Engineer: The target is a TIGR03943 family putative permease subunit from Brevibacillus massiliensis, or possibly one domain of it: MSPASSADRNPPVNAHSGDPDPSPQAVVSASGKPKDDAELEQKFLDAGFGDFYHKTAIAMYKQPVIDLNDKIFLDGLTILDLFYQEFNGHQLEMTGFVYRQPSLSEDEFVAARFSVSCCAADAVVSGILIQSPQAKKYPTDSWVHVKGTLRITTYEGNDLLVLQADEITPV

The starting design is a 68-residue minibinder: QPYFNFLFMNKFEGYPERMRKLLRKVFKAMFGLPEDYPDKEVEEMIKEYMKDSENARELRAGLMLALQ

Predicted structure:
Amino acid sequence: MSPASSADRNPPVNAHSGDPDPSPQAVVSASGKPKDDAELEQKFLDAGFGDFYHKTAIAMYKQPVIDLNDKIFLDGLTILDLFYQEFNGHQLEMTGFVYRQPSLSEDEFVAARFSVSCCAADAVVSGILIQSPQAKKYPTDSWVHVKGTLRITTYEGNDLLVLQADEITPV
Amino acid sequence: QPYFNFLFMNKFEGYPERMRKLLRKVFKAMFGLPEDYPDKEVEEMIKEYMKDSENARELRAGLMLALQ
């Protein structure tokens, strides 16, 4: 499973989007908010359960740094899972505790919170996988604030967003 | 500590029984199956459905709504 990213270098979009015309304007979101906003909203609405999540997803997408805070934690994680392609490259920050398990490398931990407690045997830990050369400095179960860039990666055969952390600060 | 890590649960068999019960209810609702539809048959349908990663994401989203 190589990172066969063919080409992060794309040709100009207007020349190849099958656009018959001429829209010389960039088809990226910077050119005219309403159309790009409507297209973004439609993409979030079209996914399964998008009618429940789309408003929060749009708000997260527009944040220069996504604040994954207590109020939206589970919804935010669900949105990042559903719309992982759209959030690739976005910046995010959150606070959580360092969770490790044997399958993770020394450059990884989950910045986590307990989300649902069904019973003692079913305690639920959820969070974002953090990648950093500094990851091993931070003790398991200690609390940290993390900030970085979301990148799609394949973990155990599945694509998910990982936070490539630029900053990790003990809390 | 042995934690259940929801983030990495990509197969129906990895979920705790309480969450598998919720997933069966979510799946029945999504596909219009009656609530008394046989659990074993629903579980096999879920296992097959979840082989597609986008389907698995959809079911996880439904599970999260059911928990709220």

Where does it sit?

Analyst: Its N-terminal loop lies along the target's strands around Val110, Val125 and Leu129. Its third helix rests against the target's helices and a loop, near Phe49, Tyr53 and Asp81. All structures and binding effects here are computed rather than measured, and may be mistaken.

Engineer: Judge the variant with valine in place of Phe8, lysine in place of Arg60 and methionine in place of Leu65. Does binding drop?

Analyst: Yes, it is predicted to drop sharply, with no reliable pose. In the starting binder, loop residue Phe8 packs against the target's Val110 and Leu129. On the third helix, Arg60 forms a salt bridge with the target's Asp81, and Leu65 meets its Phe49, Phe52 and Tyr53. With all these changed together, none can be blamed alone.

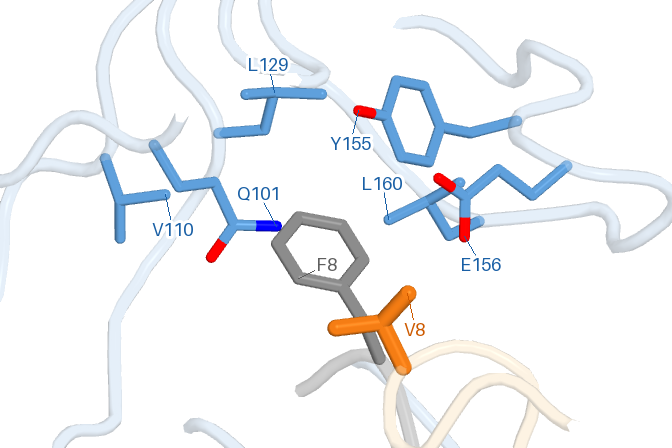
Valine in place of Phe8, laid onto the earlier pose near Val110 and Leu129, with the old side chain gray, the new one orange and target residues blue. Dashes in these pictures mark polar contacts in a single prediction; only those that persist from model to model count as bonds in the text.

Engineer: Is aspartate in place of Asn5 a gain-of-affinity replacement?

Analyst: No, it reduces predicted affinity. This loop asparagine only grazes the target's Gln101, Val110 and Val125, and aspartate grazes just Gln101. The pose shifts, and the binder's Phe4 loses its packing on Val124 and its backbone hydrogen bond to Val125. A charge may be unwelcome beside these valines.

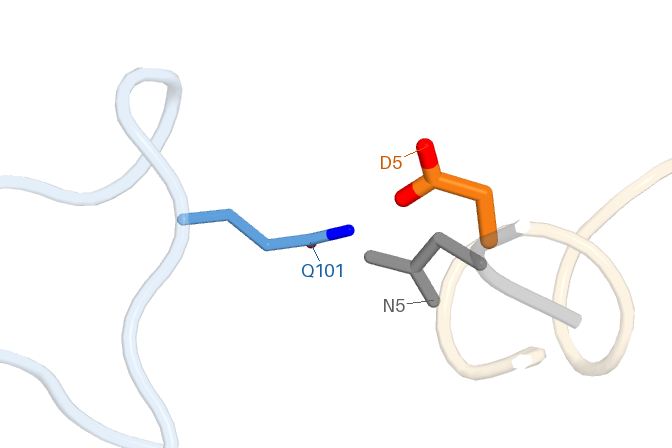
Aspartate in place of Asn5 near the target's Gln101, with the old binder laid onto the new pose.

Engineer: Do isoleucine in place of Leu7, alanine in place of Glu58 and leucine in place of Gln68 improve binding?

Analyst: No, together they worsen predicted binding. In the loop, Leu7 packs on the target's Ile128 and Leu160, which isoleucine merely brushes. On the third helix, alanine scarcely reaches the target's Phe49, where Glu58 rested. At the C-terminus, leucine cannot supply Gln68's hydrogen bond to the target's Asp75. Any of these losses could contribute.

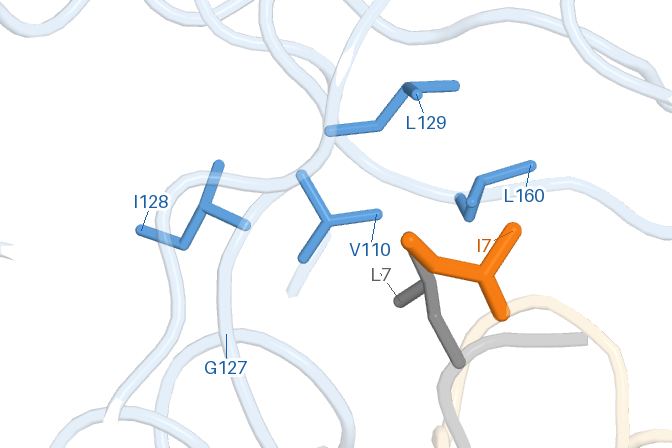
Isoleucine in place of Leu7 near the target's Ile128 and Leu160, with the old binder laid onto the new pose.

Engineer: Does histidine in place of Leu65 make the binder stick better?

Analyst: No, the modelled binding is weaker. Leucine sits against the target's aromatic Phe49, Phe52 and Tyr53, while histidine makes only glancing contact with Tyr53. A polar ring probably suits this greasy patch poorly. The starting binder remains the working design.

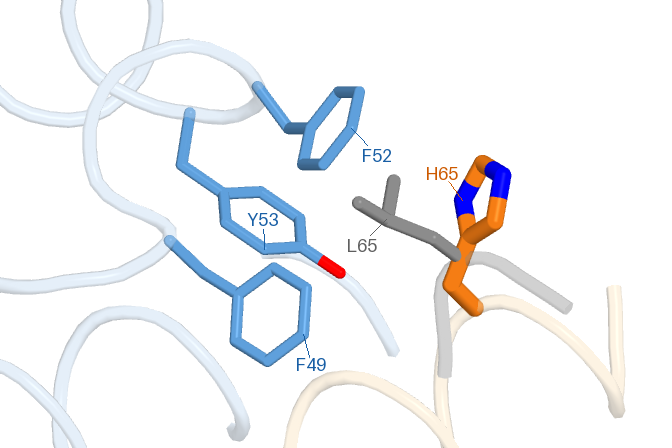
Histidine in place of Leu65, with the target's Phe49, Phe52 and Tyr53.

Engineer: Judge glutamate in place of Arg57. Does binding drop?

Analyst: Yes, the predicted fall is large, and no dependable pose emerges. From the third helix, Arg57 forms a salt bridge with the target's Asp81, hydrogen-bonds to the backbones of Asp81 and Asp159, and packs on Tyr84. Glutamate cannot donate those bonds and is probably repelled by the aspartates.

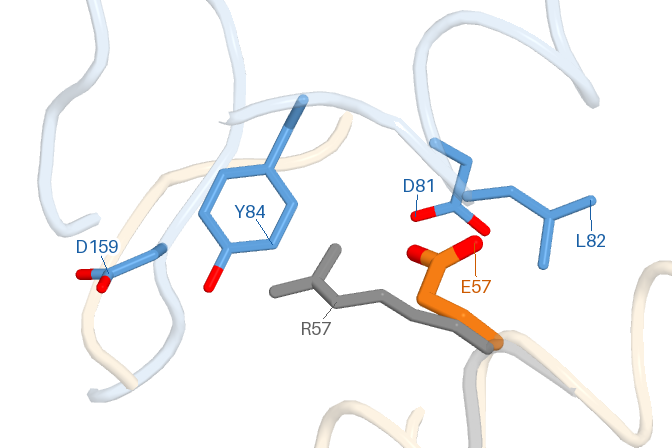
Glutamate in place of Arg57, laid onto the earlier pose near the target's Asp81, Tyr84 and Asp159.

Engineer: Is isoleucine in place of Glu58 a gain in affinity?

Analyst: Yes, predicted affinity improves. Both side chains pack against the target's Phe49, but a hydrocarbon probably makes a better partner for that ring than an acid does. The gain comes despite the binder's Phe4 leaving Val124 and its Met64 leaving Thr78. This becomes the working design.

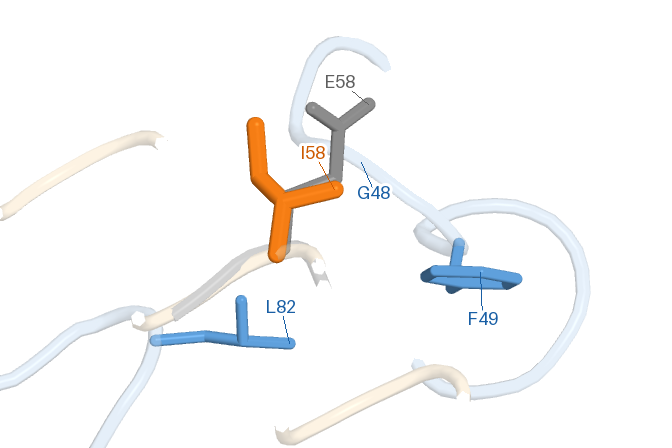
Isoleucine in place of Glu58, with the target's Gly48, Phe49 and Leu82.

Engineer: Do leucine in place of Phe6, isoleucine in place of Phe8 and lysine in place of Arg18 improve binding?

Analyst: No, the prediction is roughly neutral, so they are not kept. The pose shifts. In the loop, leucine retains Phe6's contact with the target's Val124, while isoleucine keeps Leu160 but loses Leu129. On the first helix, lysine gives up Arg18's salt bridge to the target's Asp122 and rests on Ala121. The effects may be small or may cancel.

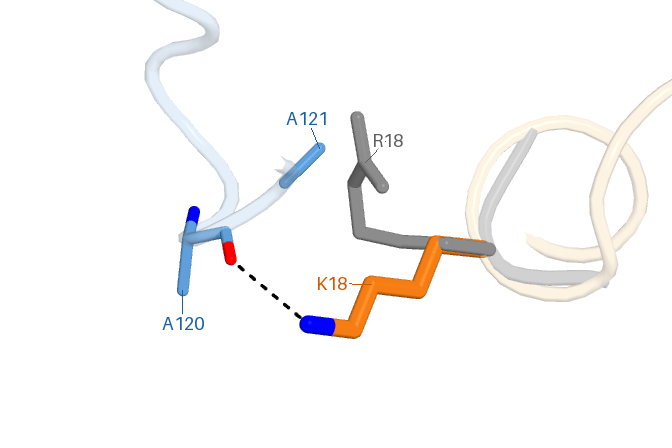
Lysine in place of Arg18 near the target's Ala120 and Ala121, with the old binder laid onto the new pose.

Engineer: Would valine in place of Ala61 make it stick better?

Analyst: No, predicted binding is much worse. This third-helix alanine lies against the target's Phe49 and Leu82. Valine keeps both and adds Thr78, but the binder's Met30 comes away from Phe49. The space probably suits only a small side chain, so an added contact can mean crowding.

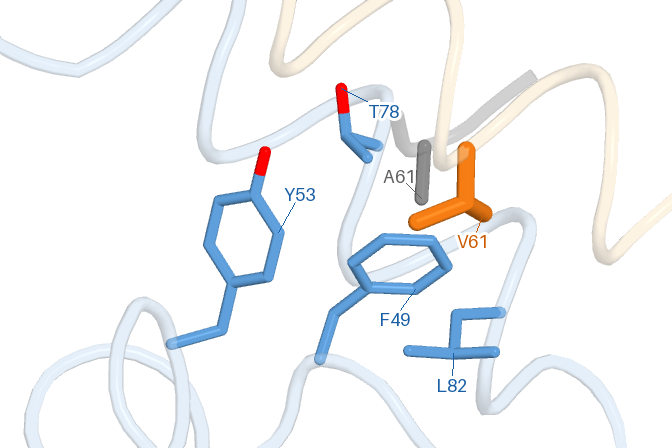
Valine in place of Ala61, with the target's Phe49, Thr78 and Leu82.

Engineer: Judge threonine in place of Ala61. Does binding drop?

Analyst: Yes, steeply in the prediction. The pose moves, with threonine touching the target's Phe49, Tyr53 and Thr78 but losing Leu82. The binder's Met30 again leaves Phe49. Threonine and valine differ in polarity but both branch near the backbone, which points to bulk or shape as the problem.

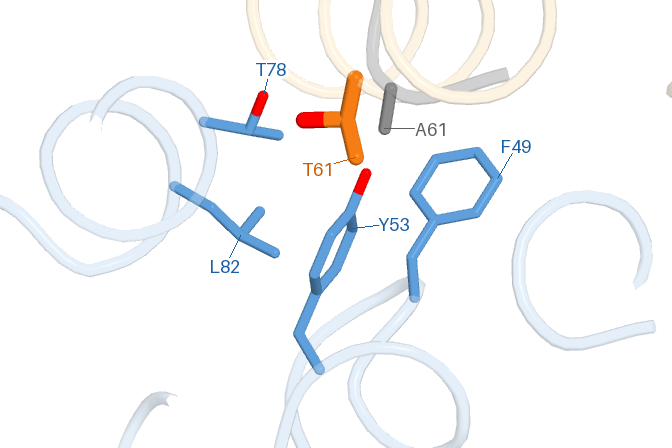
Threonine in place of Ala61, with the target's Phe49, Tyr53, Thr78 and Leu82.

Engineer: With Ile58 now present, does glutamate in place of Arg57 raise affinity?

Analyst: No, predicted affinity falls heavily again, without a trustworthy pose. The neighbouring isoleucine apparently cannot make up for losing arginine's salt bridge to the target's Asp81 and its hydrogen bonds to the target's backbone.

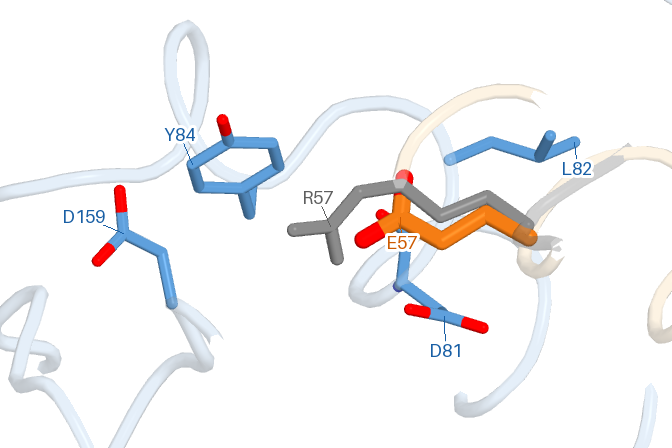
Glutamate in place of Arg57, laid onto the working design's pose near the target's Asp81, Tyr84 and Asp159.

Engineer: Does tyrosine in place of Phe8 improve binding?

Analyst: No, it is predicted to be about neutral. Tyrosine preserves the ring's packing on the target's Leu129 and Leu160 and adds a hydrogen bond to the Leu129 backbone. That bond may only repay the cost of taking the hydroxyl out of water. Phe8 stays.

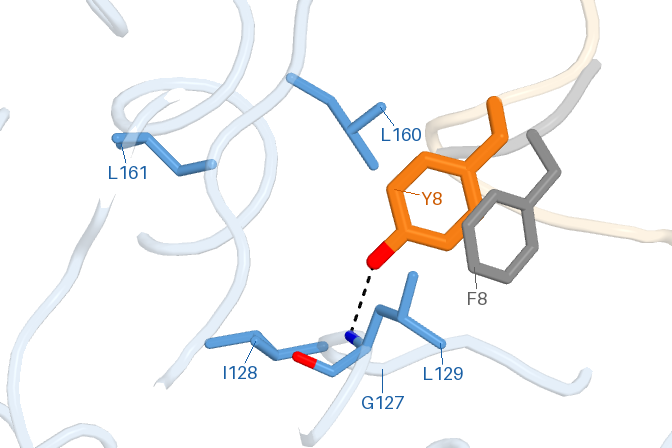
Tyrosine in place of Phe8 near the target's Leu129 and Leu160, with the old binder laid onto the new pose.

Engineer: Do leucine in place of Asn5, glutamate in place of Lys21 and asparagine in place of Met64 help it stick?

Analyst: Yes, predicted binding improves, and all three enter the working design. On the third helix, asparagine keeps Met64's packing on the target's Leu74 and adds a hydrogen bond to Thr78. Leu5 only skims the target's Val125, and first-helix position 21 has no lasting target contact before or after. The new bond is a plausible cause, but this round cannot separate the replacements.

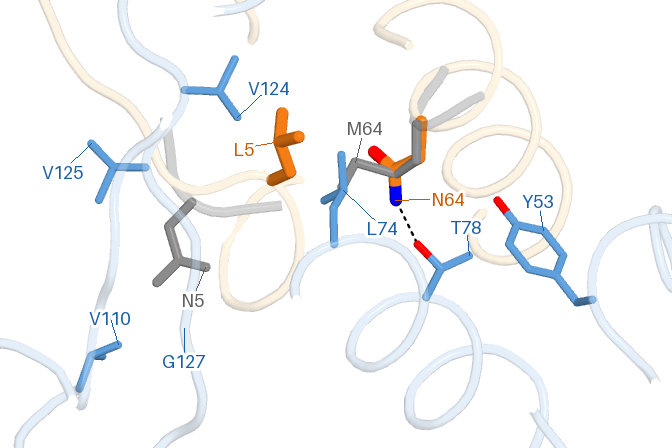
Asparagine in place of Met64 and leucine in place of Asn5, with the target's Leu74, Thr78, Val110 and Val125.

Engineer: Judge proline in place of Ile58. Does binding drop?

Analyst: Yes, it drops in the prediction. Proline still packs on the target's Phe49, and the shifted pose even gains hydrogen bonds elsewhere, so the contacts do not explain the loss. Proline lacks the backbone NH that a helix uses, and may distort the third helix.

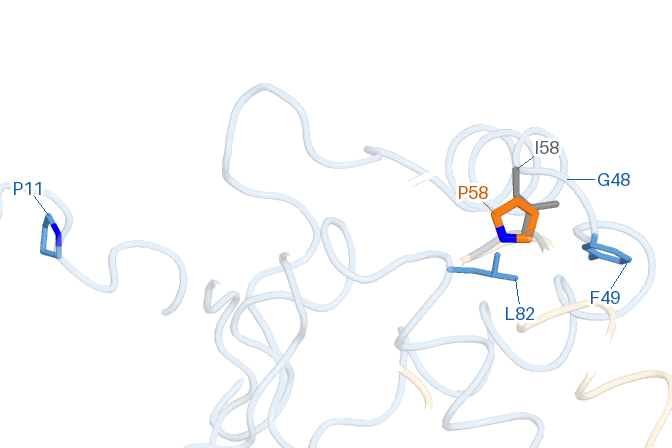
Proline in place of Ile58, with the target's Gly48, Phe49 and Leu82.

Engineer: Is tyrosine in place of Phe6 a gain in affinity?

Analyst: No, predicted affinity is essentially unchanged. In the working design, Phe6 lies against the target's Leu74 and Ser126. In a shifted pose, tyrosine instead packs on Gln101 and hydrogen-bonds to it. The exchange appears even, and it is not carried forward.

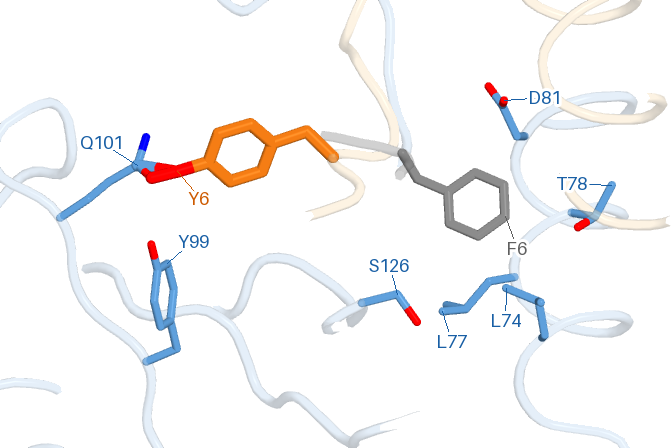
Tyrosine in place of Phe6, with the target's Leu74, Gln101 and Ser126.

Engineer: Does glutamine in place of Phe6 improve binding?

Analyst: Yes, in the prediction it does. Glutamine trades the ring's packing for a hydrogen bond to the target's Ser126 and a backbone bond to Val125. The binder's Phe4 also gains a backbone bond to Ala123 and packing on Val124. A slimmer, polar side chain seems to let the loop settle along the target's strand. The working design takes Gln6.

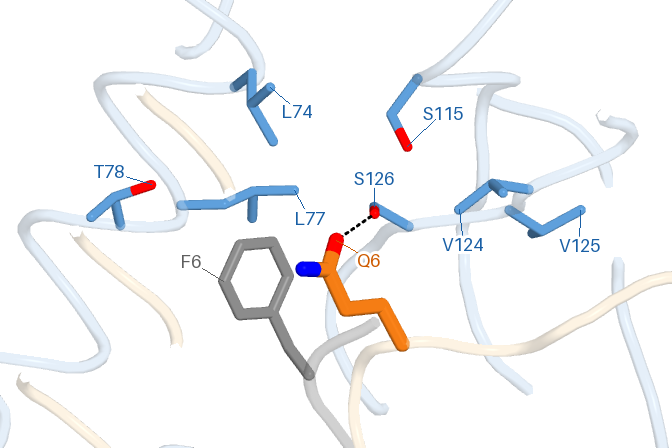
Glutamine in place of Phe6, with the target's Leu74, Val125 and Ser126.

Engineer: Does glutamine in place of the binder's Tyr49 make it stick better?

Analyst: No, computed binding weakens. Neither side chain at this second-helix position touches the target consistently. Yet the pose shifts, and the binder's Phe4 and Gln6 lose their backbone bonds to Ala123 and Val125, respectively. The tyrosine may support the binder's own fold, though its contacts do not establish that.

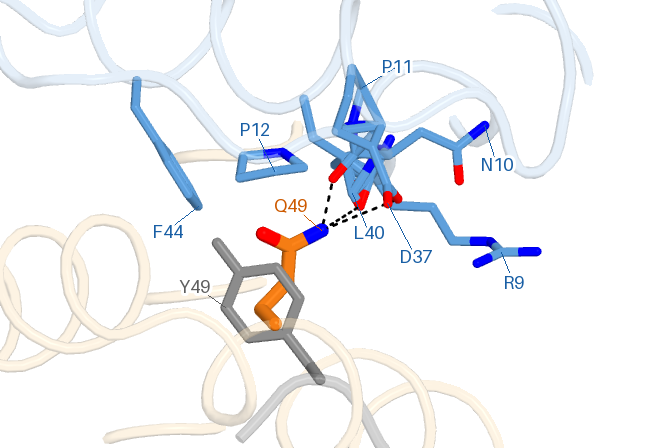
Glutamine in place of the binder's Tyr49, with the target's Pro11, Leu40 and Phe44.

Engineer: Judge methionine in place of Phe4. Does binding drop?

Analyst: Yes, it is expected to. Methionine keeps the backbone bond to the target's Val125 but loses the one to Ala123 and the packing on Val124. The binder's Tyr3, Gln6 and Leu7 shed contacts too. The rigid ring may steady the loop better than a flexible chain can.

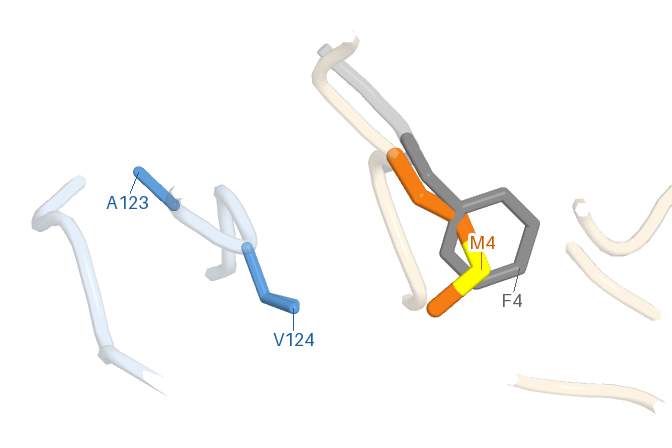
Methionine in place of Phe4, with the target's Ala123 and Val124.

Engineer: Is arginine in place of Gln68 a gain in affinity?

Analyst: No, predicted affinity holds steady. The terminal glutamine's hydrogen bond to the target's Asp75 becomes a salt bridge with some packing. At a chain end, probably mobile and exposed to water, the charge pair may offer little extra. Gln68 stays.

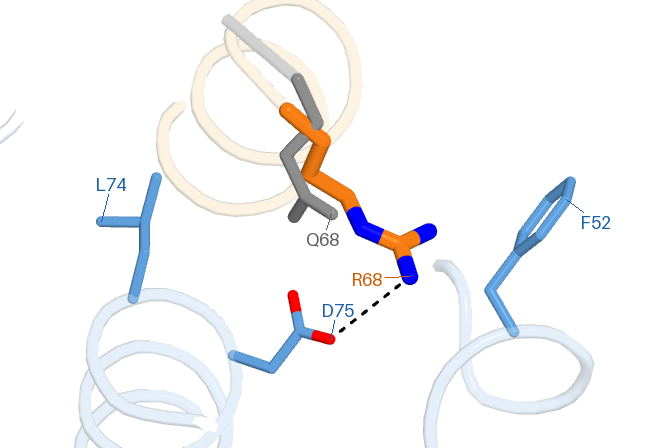
Arginine in place of Gln68, with the target's Phe52, Leu74 and Asp75.

Engineer: Does glutamate in place of Gln6 improve binding?

Analyst: No, it makes predicted binding worse. The bonds to the target's Val125 and Ser126 disappear, leaving no stable contact, and the binder's Phe4 loses Ala123 and Val124. The two side chains are nearly the same shape, so the likely cause is the negative charge or the missing amide donor.

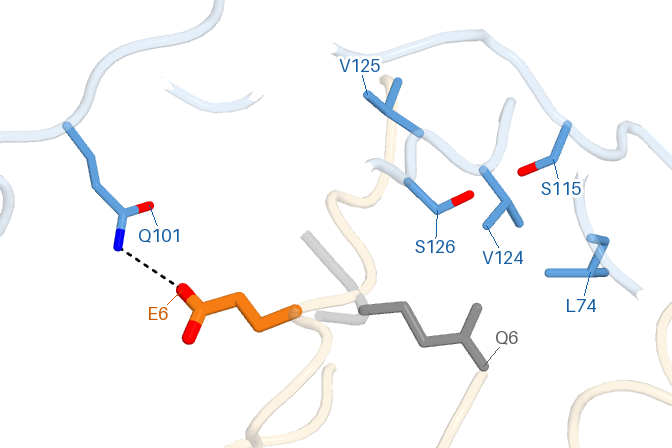
Glutamate in place of Gln6, with the target's Val124, Val125 and Ser126.

Engineer: Which design comes out best?

Analyst: The working design with Leu5, Gln6, Glu21, Ile58 and Asn64, which has a confidently modelled interface and is predicted to bind far better than the start: QPYFLQLFMNKFEGYPERMRELLRKVFKAMFGLPEDYPDKEVEEMIKEYMKDSENARILRAGLNLALQ

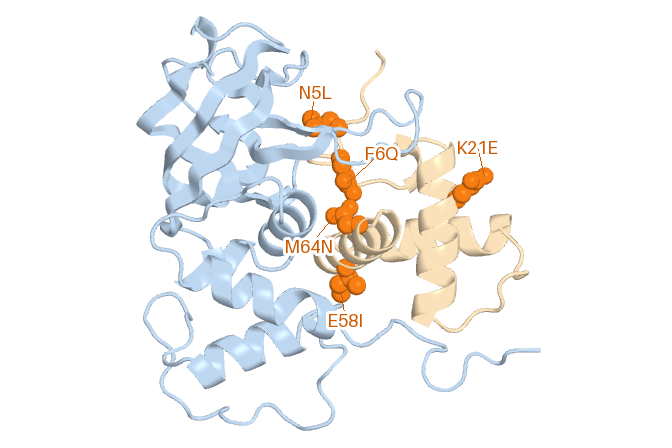
The final complex, with the target pale blue, the binder pale orange and the side chains that differ from the start as orange spheres.

Engineer: What does this target want from a binder?

Analyst: Along the target's strands, the predictions favor a loop that pairs its backbone with Ala123 and Val125. That loop does best with phenylalanine at binder position 4 and neutral, polar glutamine at 6. Tyr3, Leu5, Leu7 and Phe8 supply hydrophobic packing across the target's Tyr99, Val110, Leu129 and Leu160, and tyrosine serves about equally at 8.

On the third helix, they favor Arg57 facing the target's Asp81, which Arg60 also pairs with. Around the target's Phe49, they favor hydrophobic Ile58 and Leu65 with a small alanine at 61. Asn64 bonds to the target's Thr78, although its own contribution is not isolated, and either glutamine or arginine at 68 suits Asp75.

The predictions most strongly disfavor an acid at 57 and valine or threonine at 61. They also count against acids at 5 or 6, methionine at 4, proline at 58, histidine at 65, and glutamine in place of the binder's Tyr49, even though that position makes no steady contact with the target.